# Antibody Fv variants against a CSD domain-containing protein

The target was a CSD domain-containing protein: MIKGTCKWFNATKGYGFIAVEGEDDVFVHISEVQKCGITLEEGAVVTFEKQVGNNGKQSACNLALAE

The starting Fv, with heavy chain (HC) and light chain (LC) each numbered sequentially, was: VH: EVQLVQSGAEVKKPGSSVKVSCKASGGTLDRYTFSWVRQAPGQGLEWMGVIIFFVGATNYAQKFQGRVTITADESTSTAYMELSSLRSEDTAVYYCARSDELSLNIVYWGQGTLVTVSS VL: NFMLTQPHSVSESPGKTVTISCTRSSGSITSALFQWYQQRPGSAPTTVIYENTKRMSGVPDRFSGSIDSSSNSASLTISGLKTEDEADYYCQSDDVVKKFNVFGGGTKLTVL

Folding the sequences together gives this model.
């Protein structure tokens, strides 16, 4: 479980990035945001897991707003 | 400058498969989406499917589900579309197309590849 | 899940203005971005307008795009029509959640 801050998210384009201290930004797709029923905005603090796609690239899944 | 260069025209028999390539100039695939779009003679543009390379996700139009496979090779910056069980109505020009970001918009077009299906 | 409807053809005289509409059948037009393509006979499509209103590099400013929420439509407007503008024009939009694209049926522009 990883903690990060939404760097930016564009719902019309369907993706955004989560900043993680000391690591590269993590891609997040709108489908993952909708699965957890949240609205993701710049500055939101989230917890999430990394998933590995067929090409070996990593993206966010299992998102939740952090307290 | 973005350029999408597709493989050459092909003539195929019914029941066979075709695999069209699309080489993208100027960088990696991982910041873009790639769609395949076809146009039968005298007809409009028909979306076939997309690959979002960064996450390895694909989605296909229902009409082609089960017959189309879209893949990509990051090492060669090349996207591929394979269409199986070819029929005469699959005769068309096949275009690859690229977004300008990880969004699904289509901004850059390849030159097209004519695939003719005849006996 | 949605369709984009364009007029089959439009015609107008050189120097005049034409507007090509693109109406979304369901869901709000503001939920996604629209593109416009020009296709001359025997050629690949080229992008004229992307993200509703942005012109591609090299496209004259007499081409403009717009969105109208009340009619649930996008429009391509070409002012100062030239004979070289005679082409097929397509609109396109998407559903980012379901990951699909939709094209309009295309509009043949004839310049008299």
């Amino acid at each position: 479980m990883i903690k990060g801050t939404c760097k930016w998210f564009n719902a019309t384009k369907g993706y955004g990035f989560i900043a993680v201290e000391g690591e590269d930004d993590v891609f997040v797709h709108i489908s993952e945001v909708q699965k957890c029923g949240i609205t993701l905005e710049e500055g939101a603090v989230v917890t999430f897991e990394k998933q590995v796609g067929n090409n070996g690239k990593q993206s966010a899944c299992n998102l939740a707003l952090a307290e | 400058e973005v350029q999408l260069v597709q493989s050459g025209a092909e003539v195929k028999k019914p029941g066979s498969s075709v695999k069209v390539s699309c080489k993208a100039s100027g960088g990696t695939l991982d910041r873009y989406t790639f769609s395949w779009v076809r146009q039968a003679p005298g007809q409009g543009l028909e979306w076939m499917g997309v690959i979002i390379f960064f996450v390895g996700a694909t989605n296909y139009a229902q009409k082609f589900q089960g017959r189309v496979t879209i893949t990509a090779d990051e090492s060669t910056s090349t996207a591929y579309m394979e269409l199986s069980s070819l029929r005469s109505e699959d005769t068309a020009v096949y275009y690859c197309a690229r977004s300008d970001e990880l969004s699904l918009n289509i901004v850059y077009w390849g030159q097209g590849t004519l695939v003719t299906v005849s006996s | 899940n949605f369709m984009l409807t364009q007029p089959h053809s439009v015609s107008e005289s050189p120097g005049k203005t034409v507007t090509i509409s693109c109406t979304r059948s369901s869901g709000s037009i503001t939920s996604a971005l629209f593109q416009w393509y020009q296709q001359r006979p025997g050629s690949a499509p080229t992008t004229v307008i992307y993200e509703n209103t942005k012109r591609m590099s090299g496209v004259p400013d007499r081409f403009s795009g717009s969105i109208d929420s009340s009619s649930n439509s996008a429009s391509l407007t070409i002012s100062g029509l030239k004979t070289e503008d005679e082409a097929d024009y397509y609109c396109q939009s998407d559903d980012v959640v379901k990951k699909f694209n939709v094209f309009g049926g295309g509009t043949k522009l004839t310049v008299l």

All structures and binding outcomes are computed predictions, with no affinity measurements behind them.

## 1. HC E101I

HC Glu101 in CDR-H3 lay against target Lys13, formed a salt bridge with it and hydrogen-bonded to target Tyr15. Replacing it with isoleucine reduced predicted binding, and the starting design remained the baseline. The variant could not be placed reliably on the target. A likely cause was the loss of negative charge, since a hydrocarbon side chain cannot pair with the ammonium group of lysine.

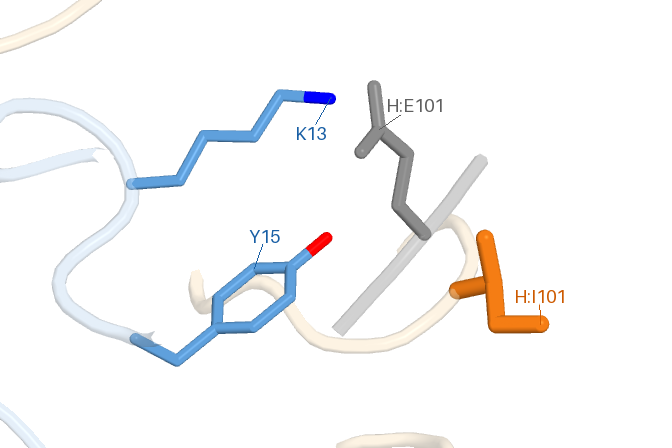
HC E101I is shown with target Lys13 and Tyr15, the old side chain in gray, the new one in orange and target residues in blue. In every panel, a dashed line is a polar contact in that particular model; some don't hold up in repeat predictions, and the text doesn't count them.

## 2. HC F54A

Alanine replaced HC Phe54 in CDR-H2, which contacted target Phe27 and made a backbone hydrogen bond to target Asn55. The substitution was predicted to be tolerated, and the baseline was kept. Alanine only grazed target Lys57 and Gln58, suggesting that the phenyl ring had contributed little net benefit.

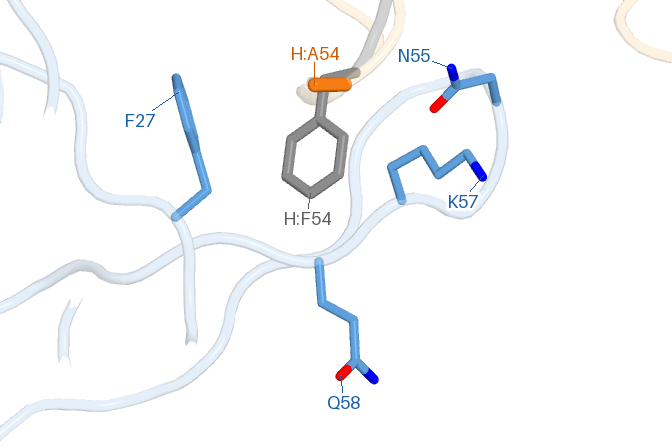
HC F54A is shown with target Phe27, Asn55, Lys57 and Gln58.

## 3. HC R31M

HC Arg31 in CDR-H1, which made marginal contact with target Phe17, was changed to methionine. Predicted binding was essentially unchanged, and the substitution was not retained. Methionine found no consistent partner, while the bond from HC Phe54 to target Asn55 and a salt bridge from framework residue HC Glu74 to target Lys57 disappeared. Neither these links nor the arginine appeared essential.

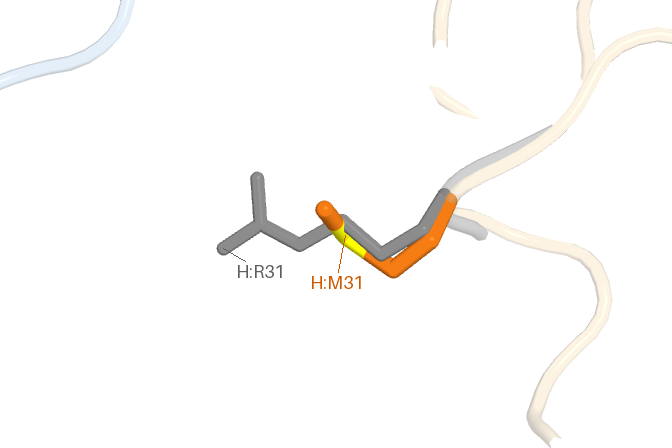
HC R31M is shown with the old binder overlaid on the new pose and no target residue near enough to draw.

## 4. HC G56S

This round put serine in place of HC Gly56, a CDR-H2 residue that brushed target Asn54 and Asn55. The change was predicted to be tolerated, leaving the baseline as it was. Serine rested against target Asn54 and hydrogen-bonded to the backbone of both asparagines. These bonds may merely have replaced bonds to water, which would explain the lack of a gain.

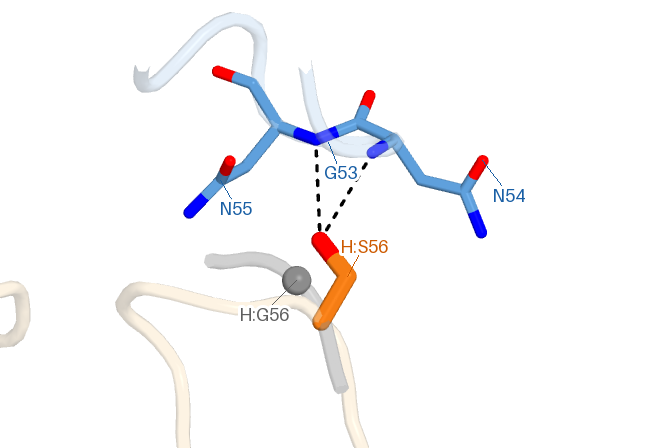
HC G56S is shown beside target Gly53, Asn54 and Asn55.

## 5. LC V96Y

LC Val96 in CDR-L3 nestled against target Lys13, Gly14 and the helical residue Ile30. Tyrosine at this position was predicted to be damaging and was not kept. No dependable arrangement of the complex emerged. The phenolic ring was probably too large for a site where compact valine already lay close to the target backbone.

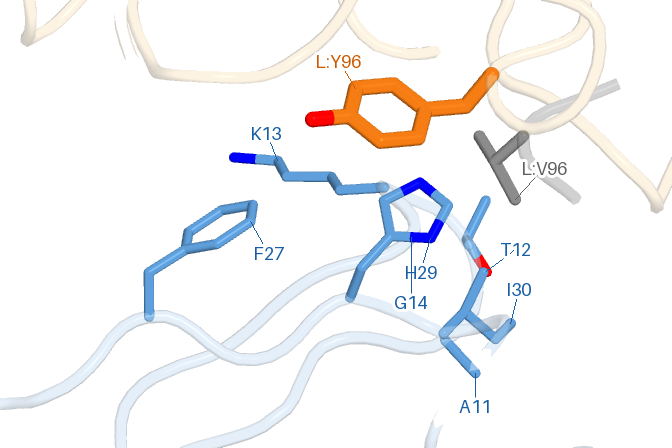
LC V96Y is shown with target residues including Lys13, Gly14, His29 and Ile30.

## 6. HC D30W

Tryptophan replaced HC Asp30 in CDR-H1, which lay against target Lys57. Predicted binding was reduced, so the baseline stood. The modelled complex was too uncertain to assign new contacts. Removing a negative charge beside the lysine, adding a bulky ring, or both could have accounted for the loss.

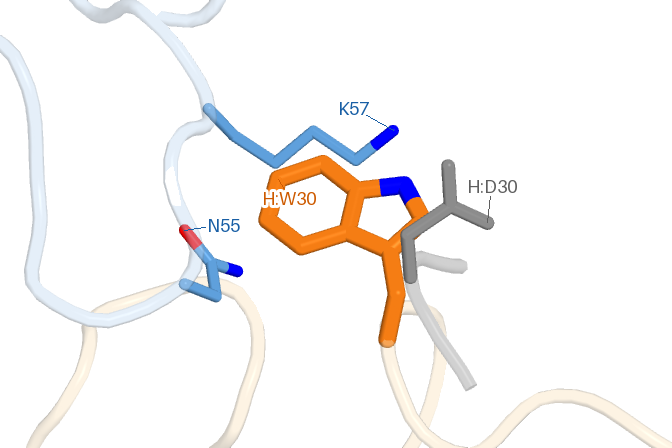
HC D30W is shown with target Asn55 and Lys57.

## 7. HC F54W

HC Phe54, with its contact to target Phe27 and backbone hydrogen bond to target Asn55, was changed to tryptophan. Predicted binding was greatly improved, and this variant became the baseline.

Tryptophan lay against target Phe17, Phe27 and Lys57 and hydrogen-bonded to the backbone of target Gln58, all of them strand residues. The larger indole probably covered this aromatic surface more fully, and it carries an NH donor that phenylalanine lacks. This would also fit the neutral alanine result, if the phenyl ring had reached too little of the surface to matter. The gain came despite losing the backbone bond from HC Phe53 to target Asn55 and the salt bridge from HC Glu74 to target Lys57.

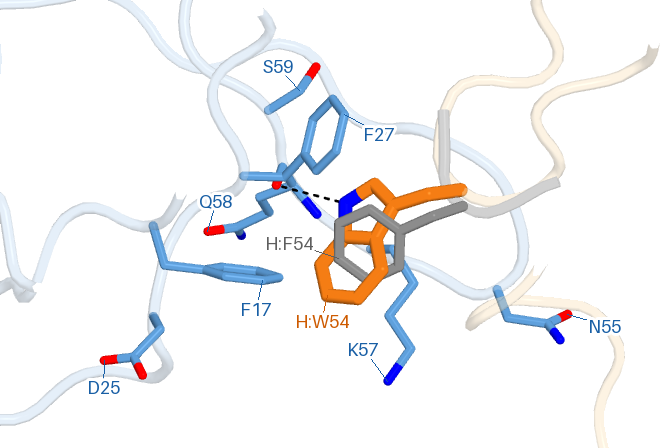
HC F54W is shown with target residues including Phe17, Phe27, Lys57 and Gln58.

## 8. HC L102I

HC Leu102 in CDR-H3 sat against target Tyr15 and Phe27. Exchanging it for isoleucine was predicted to be damaging relative to the new baseline, and leucine stayed. Isoleucine kept the contact with target Phe27 but lost that with Tyr15. Because the two side chains are isomers, shape was the likely cause: branching nearer the backbone may have prevented isoleucine from spanning both rings.

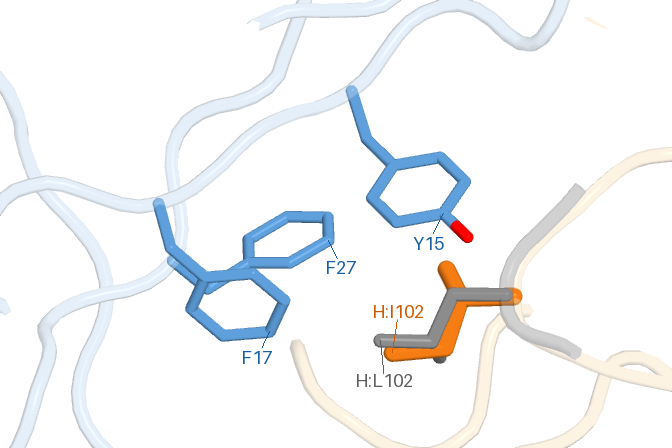
HC L102I is shown with target Tyr15, Phe17 and Phe27.

## 9. HC E101Q

Glutamine replaced HC Glu101, which in this baseline touched target Lys13 and Tyr15, with a salt bridge to the former and a hydrogen bond to the latter. Predicted binding was reduced, and the substitution was dropped. Glutamine preserved only the hydrogen bond to target Tyr15. As it is similar in size to glutamate but neutral, the result pointed to charge pairing as the main contribution of this position.

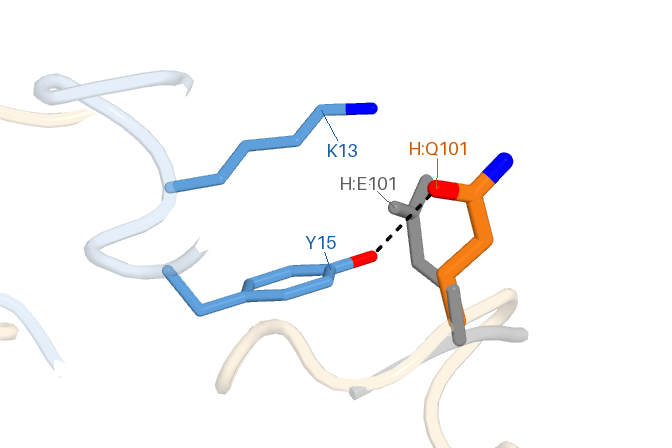
HC E101Q is shown with target Lys13 and Tyr15.

## 10. HC D30W

Tryptophan was again placed at HC position 30, now in the baseline carrying HC Trp54, where the aspartate both touched target Lys57 and formed a salt bridge with it. The substitution was predicted to be severely damaging and was discarded. Tryptophan still contacted the lysine but could not pair with its charge. HC Glu101 also lost its interactions with target Lys13 and its hydrogen bond to target Tyr15, suggesting that the disturbance extended to CDR-H3.

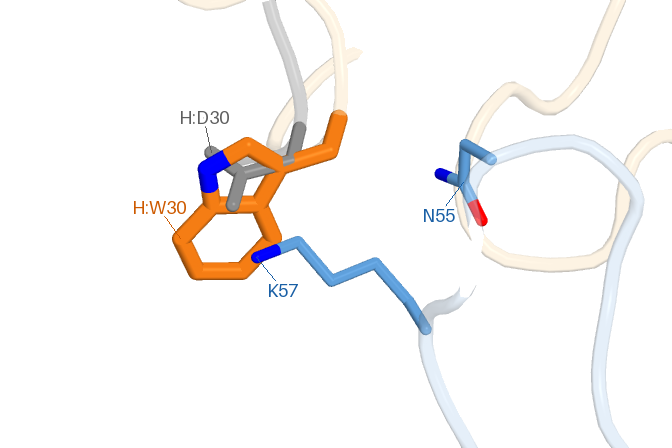
HC D30W is shown beside target Asn55 and Lys57.

## 11. HC L102F

This round exchanged HC Leu102, the neighbor of target Tyr15 and Phe27, for phenylalanine. Predicted binding was sharply reduced, and the baseline was retained. The variant had no well-defined position on the target. Although aromatic rings often associate favorably, a larger, rigid ring may not have fitted the space that leucine occupied.

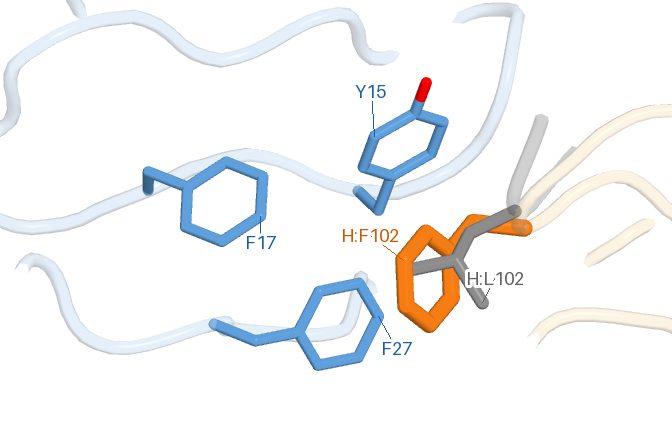
HC L102F is shown with target Tyr15, Phe17 and Phe27.

## 12. HC L102Y

The same leucine, in contact with target Tyr15 and Phe27, was next changed to tyrosine. A large reduction in predicted binding followed, and leucine was again kept. No new contacts could be assigned with confidence. Together with the isoleucine and phenylalanine results, this suggested that the site selected for the shape of leucine beyond simple hydrophobicity.

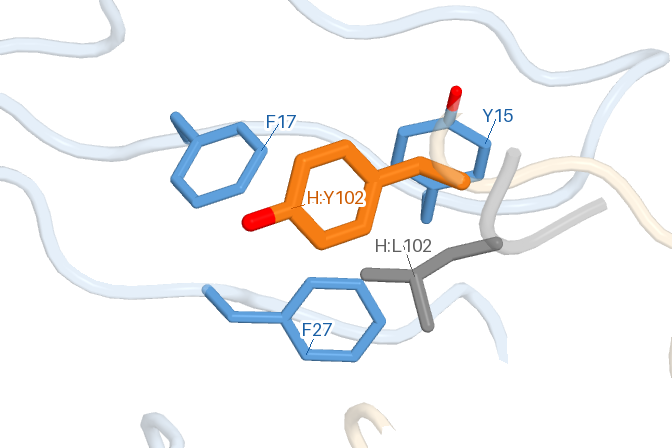
HC L102Y is shown with target Tyr15, Phe17 and Phe27.

## 13. HC S103L

HC Ser103 in CDR-H3 rested against target Lys13. Leucine in its place was predicted to be strongly damaging and was not carried forward.

The new residue contacted target Tyr15 and made a main-chain hydrogen bond with the backbone of target Lys13. HC Leu102 gained contacts with target Thr12 and Lys13, and HC Glu101 traded its hydrogen bond to target Tyr15 for a backbone one. However, HC Glu101 no longer packed against target Lys13, nor HC Asp30 against target Lys57. The added bulk probably shifted the interface into a less favorable fit despite the new contacts.

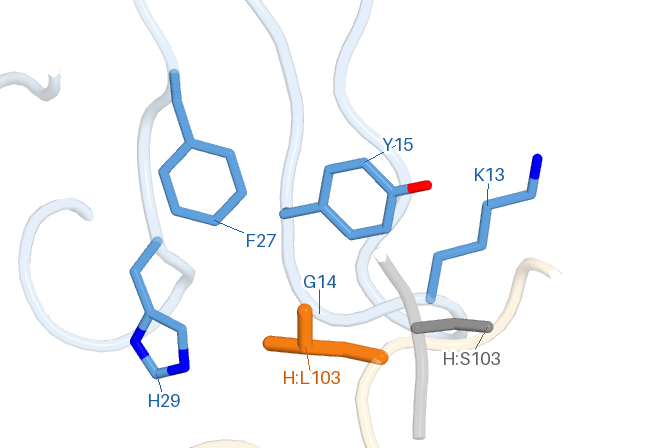
HC S103L is shown with target Lys13, Gly14, Tyr15, Phe27 and His29.

## 14. LC K99R

Arginine replaced LC Lys99 in CDR-L3, which lay against target His29. The substitution was predicted to be advantageous and joined HC F54W in the baseline. Arginine kept the contact and added a hydrogen bond to the histidine, while HC Ser103 gained contact with target Tyr15. With the charge conserved, the benefit plausibly came from the flat guanidinium group, which offers more ways to donate a hydrogen bond.

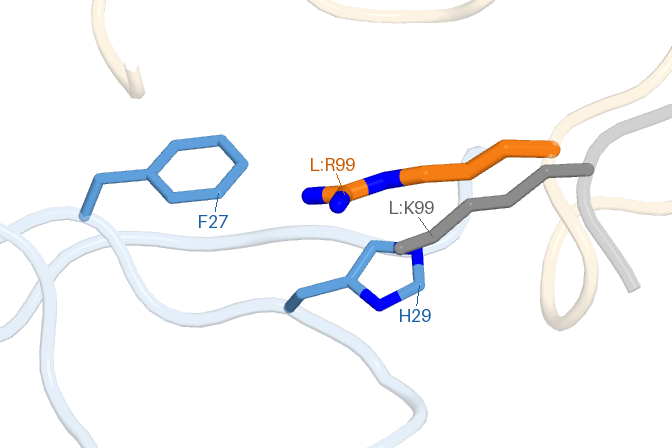
LC K99R is shown with target Phe27 and His29.

## 15. HC E101D

HC Glu101, which contacted target Lys13, formed a salt bridge with it and hydrogen-bonded to target Tyr15, was shortened to aspartate. Predicted binding was improved, and the substitution was kept. Aspartate retained only the salt bridge, and HC Ser103 lost its contact with target Tyr15. Alongside the isoleucine and glutamine results, this implied that charge mattered more than the hydrogen bond. The contacts did not explain the advantage over glutamate, although a shorter side chain may give up less flexibility on binding.

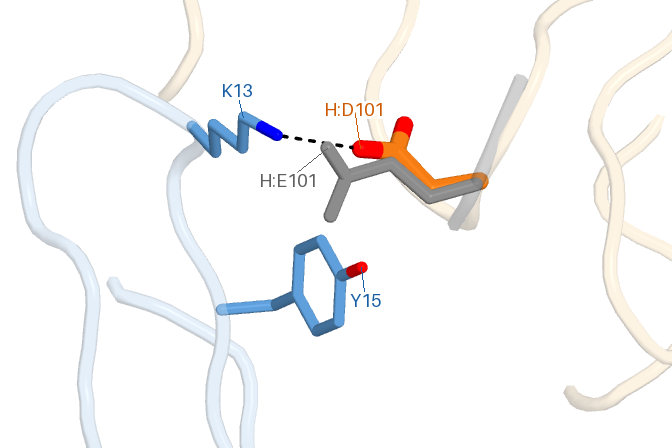
HC E101D is shown with target Lys13 and Tyr15.

## Final design and predicted preferences

The best design carried HC F54W, HC E101D and LC K99R: VH: EVQLVQSGAEVKKPGSSVKVSCKASGGTLDRYTFSWVRQAPGQGLEWMGVIIFWVGATNYAQKFQGRVTITADESTSTAYMELSSLRSEDTAVYYCARSDDLSLNIVYWGQGTLVTVSS VL: NFMLTQPHSVSESPGKTVTISCTRSSGSITSALFQWYQQRPGSAPTTVIYENTKRMSGVPDRFSGSIDSSSNSASLTISGLKTEDEADYYCQSDDVVKRFNVFGGGTKLTVL

Its predicted binding was far better than that of the starting Fv, and its interface was modelled with confidence.

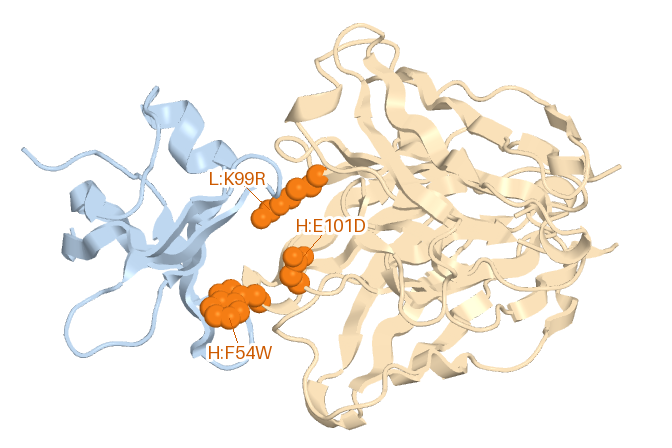
The whole final complex is shown with the target in pale blue, the binder in pale orange and side chains that differ from the start as orange spheres.

The predictions favored closely fitted hydrophobic residues over the target's aromatic strands: tryptophan at HC 54 against target Phe17 and Phe27, and leucine at HC 102 against target Tyr15, Phe17 and Phe27. They also favored acidic partners for the target's lysines, with aspartate at HC 30 for Lys57 and at HC 101 for Lys13, which LC Glu51 engaged as well. Arginine was preferred to lysine at LC 99, beside target His29.

The substitutions tested at HC 31 and HC 56 made little difference. The changes to avoid, according to the predictions, were removing the charge at HC 101, placing isoleucine or an aromatic ring at HC 102, and putting bulky residues in place of HC Asp30, HC Ser103 or LC Val96.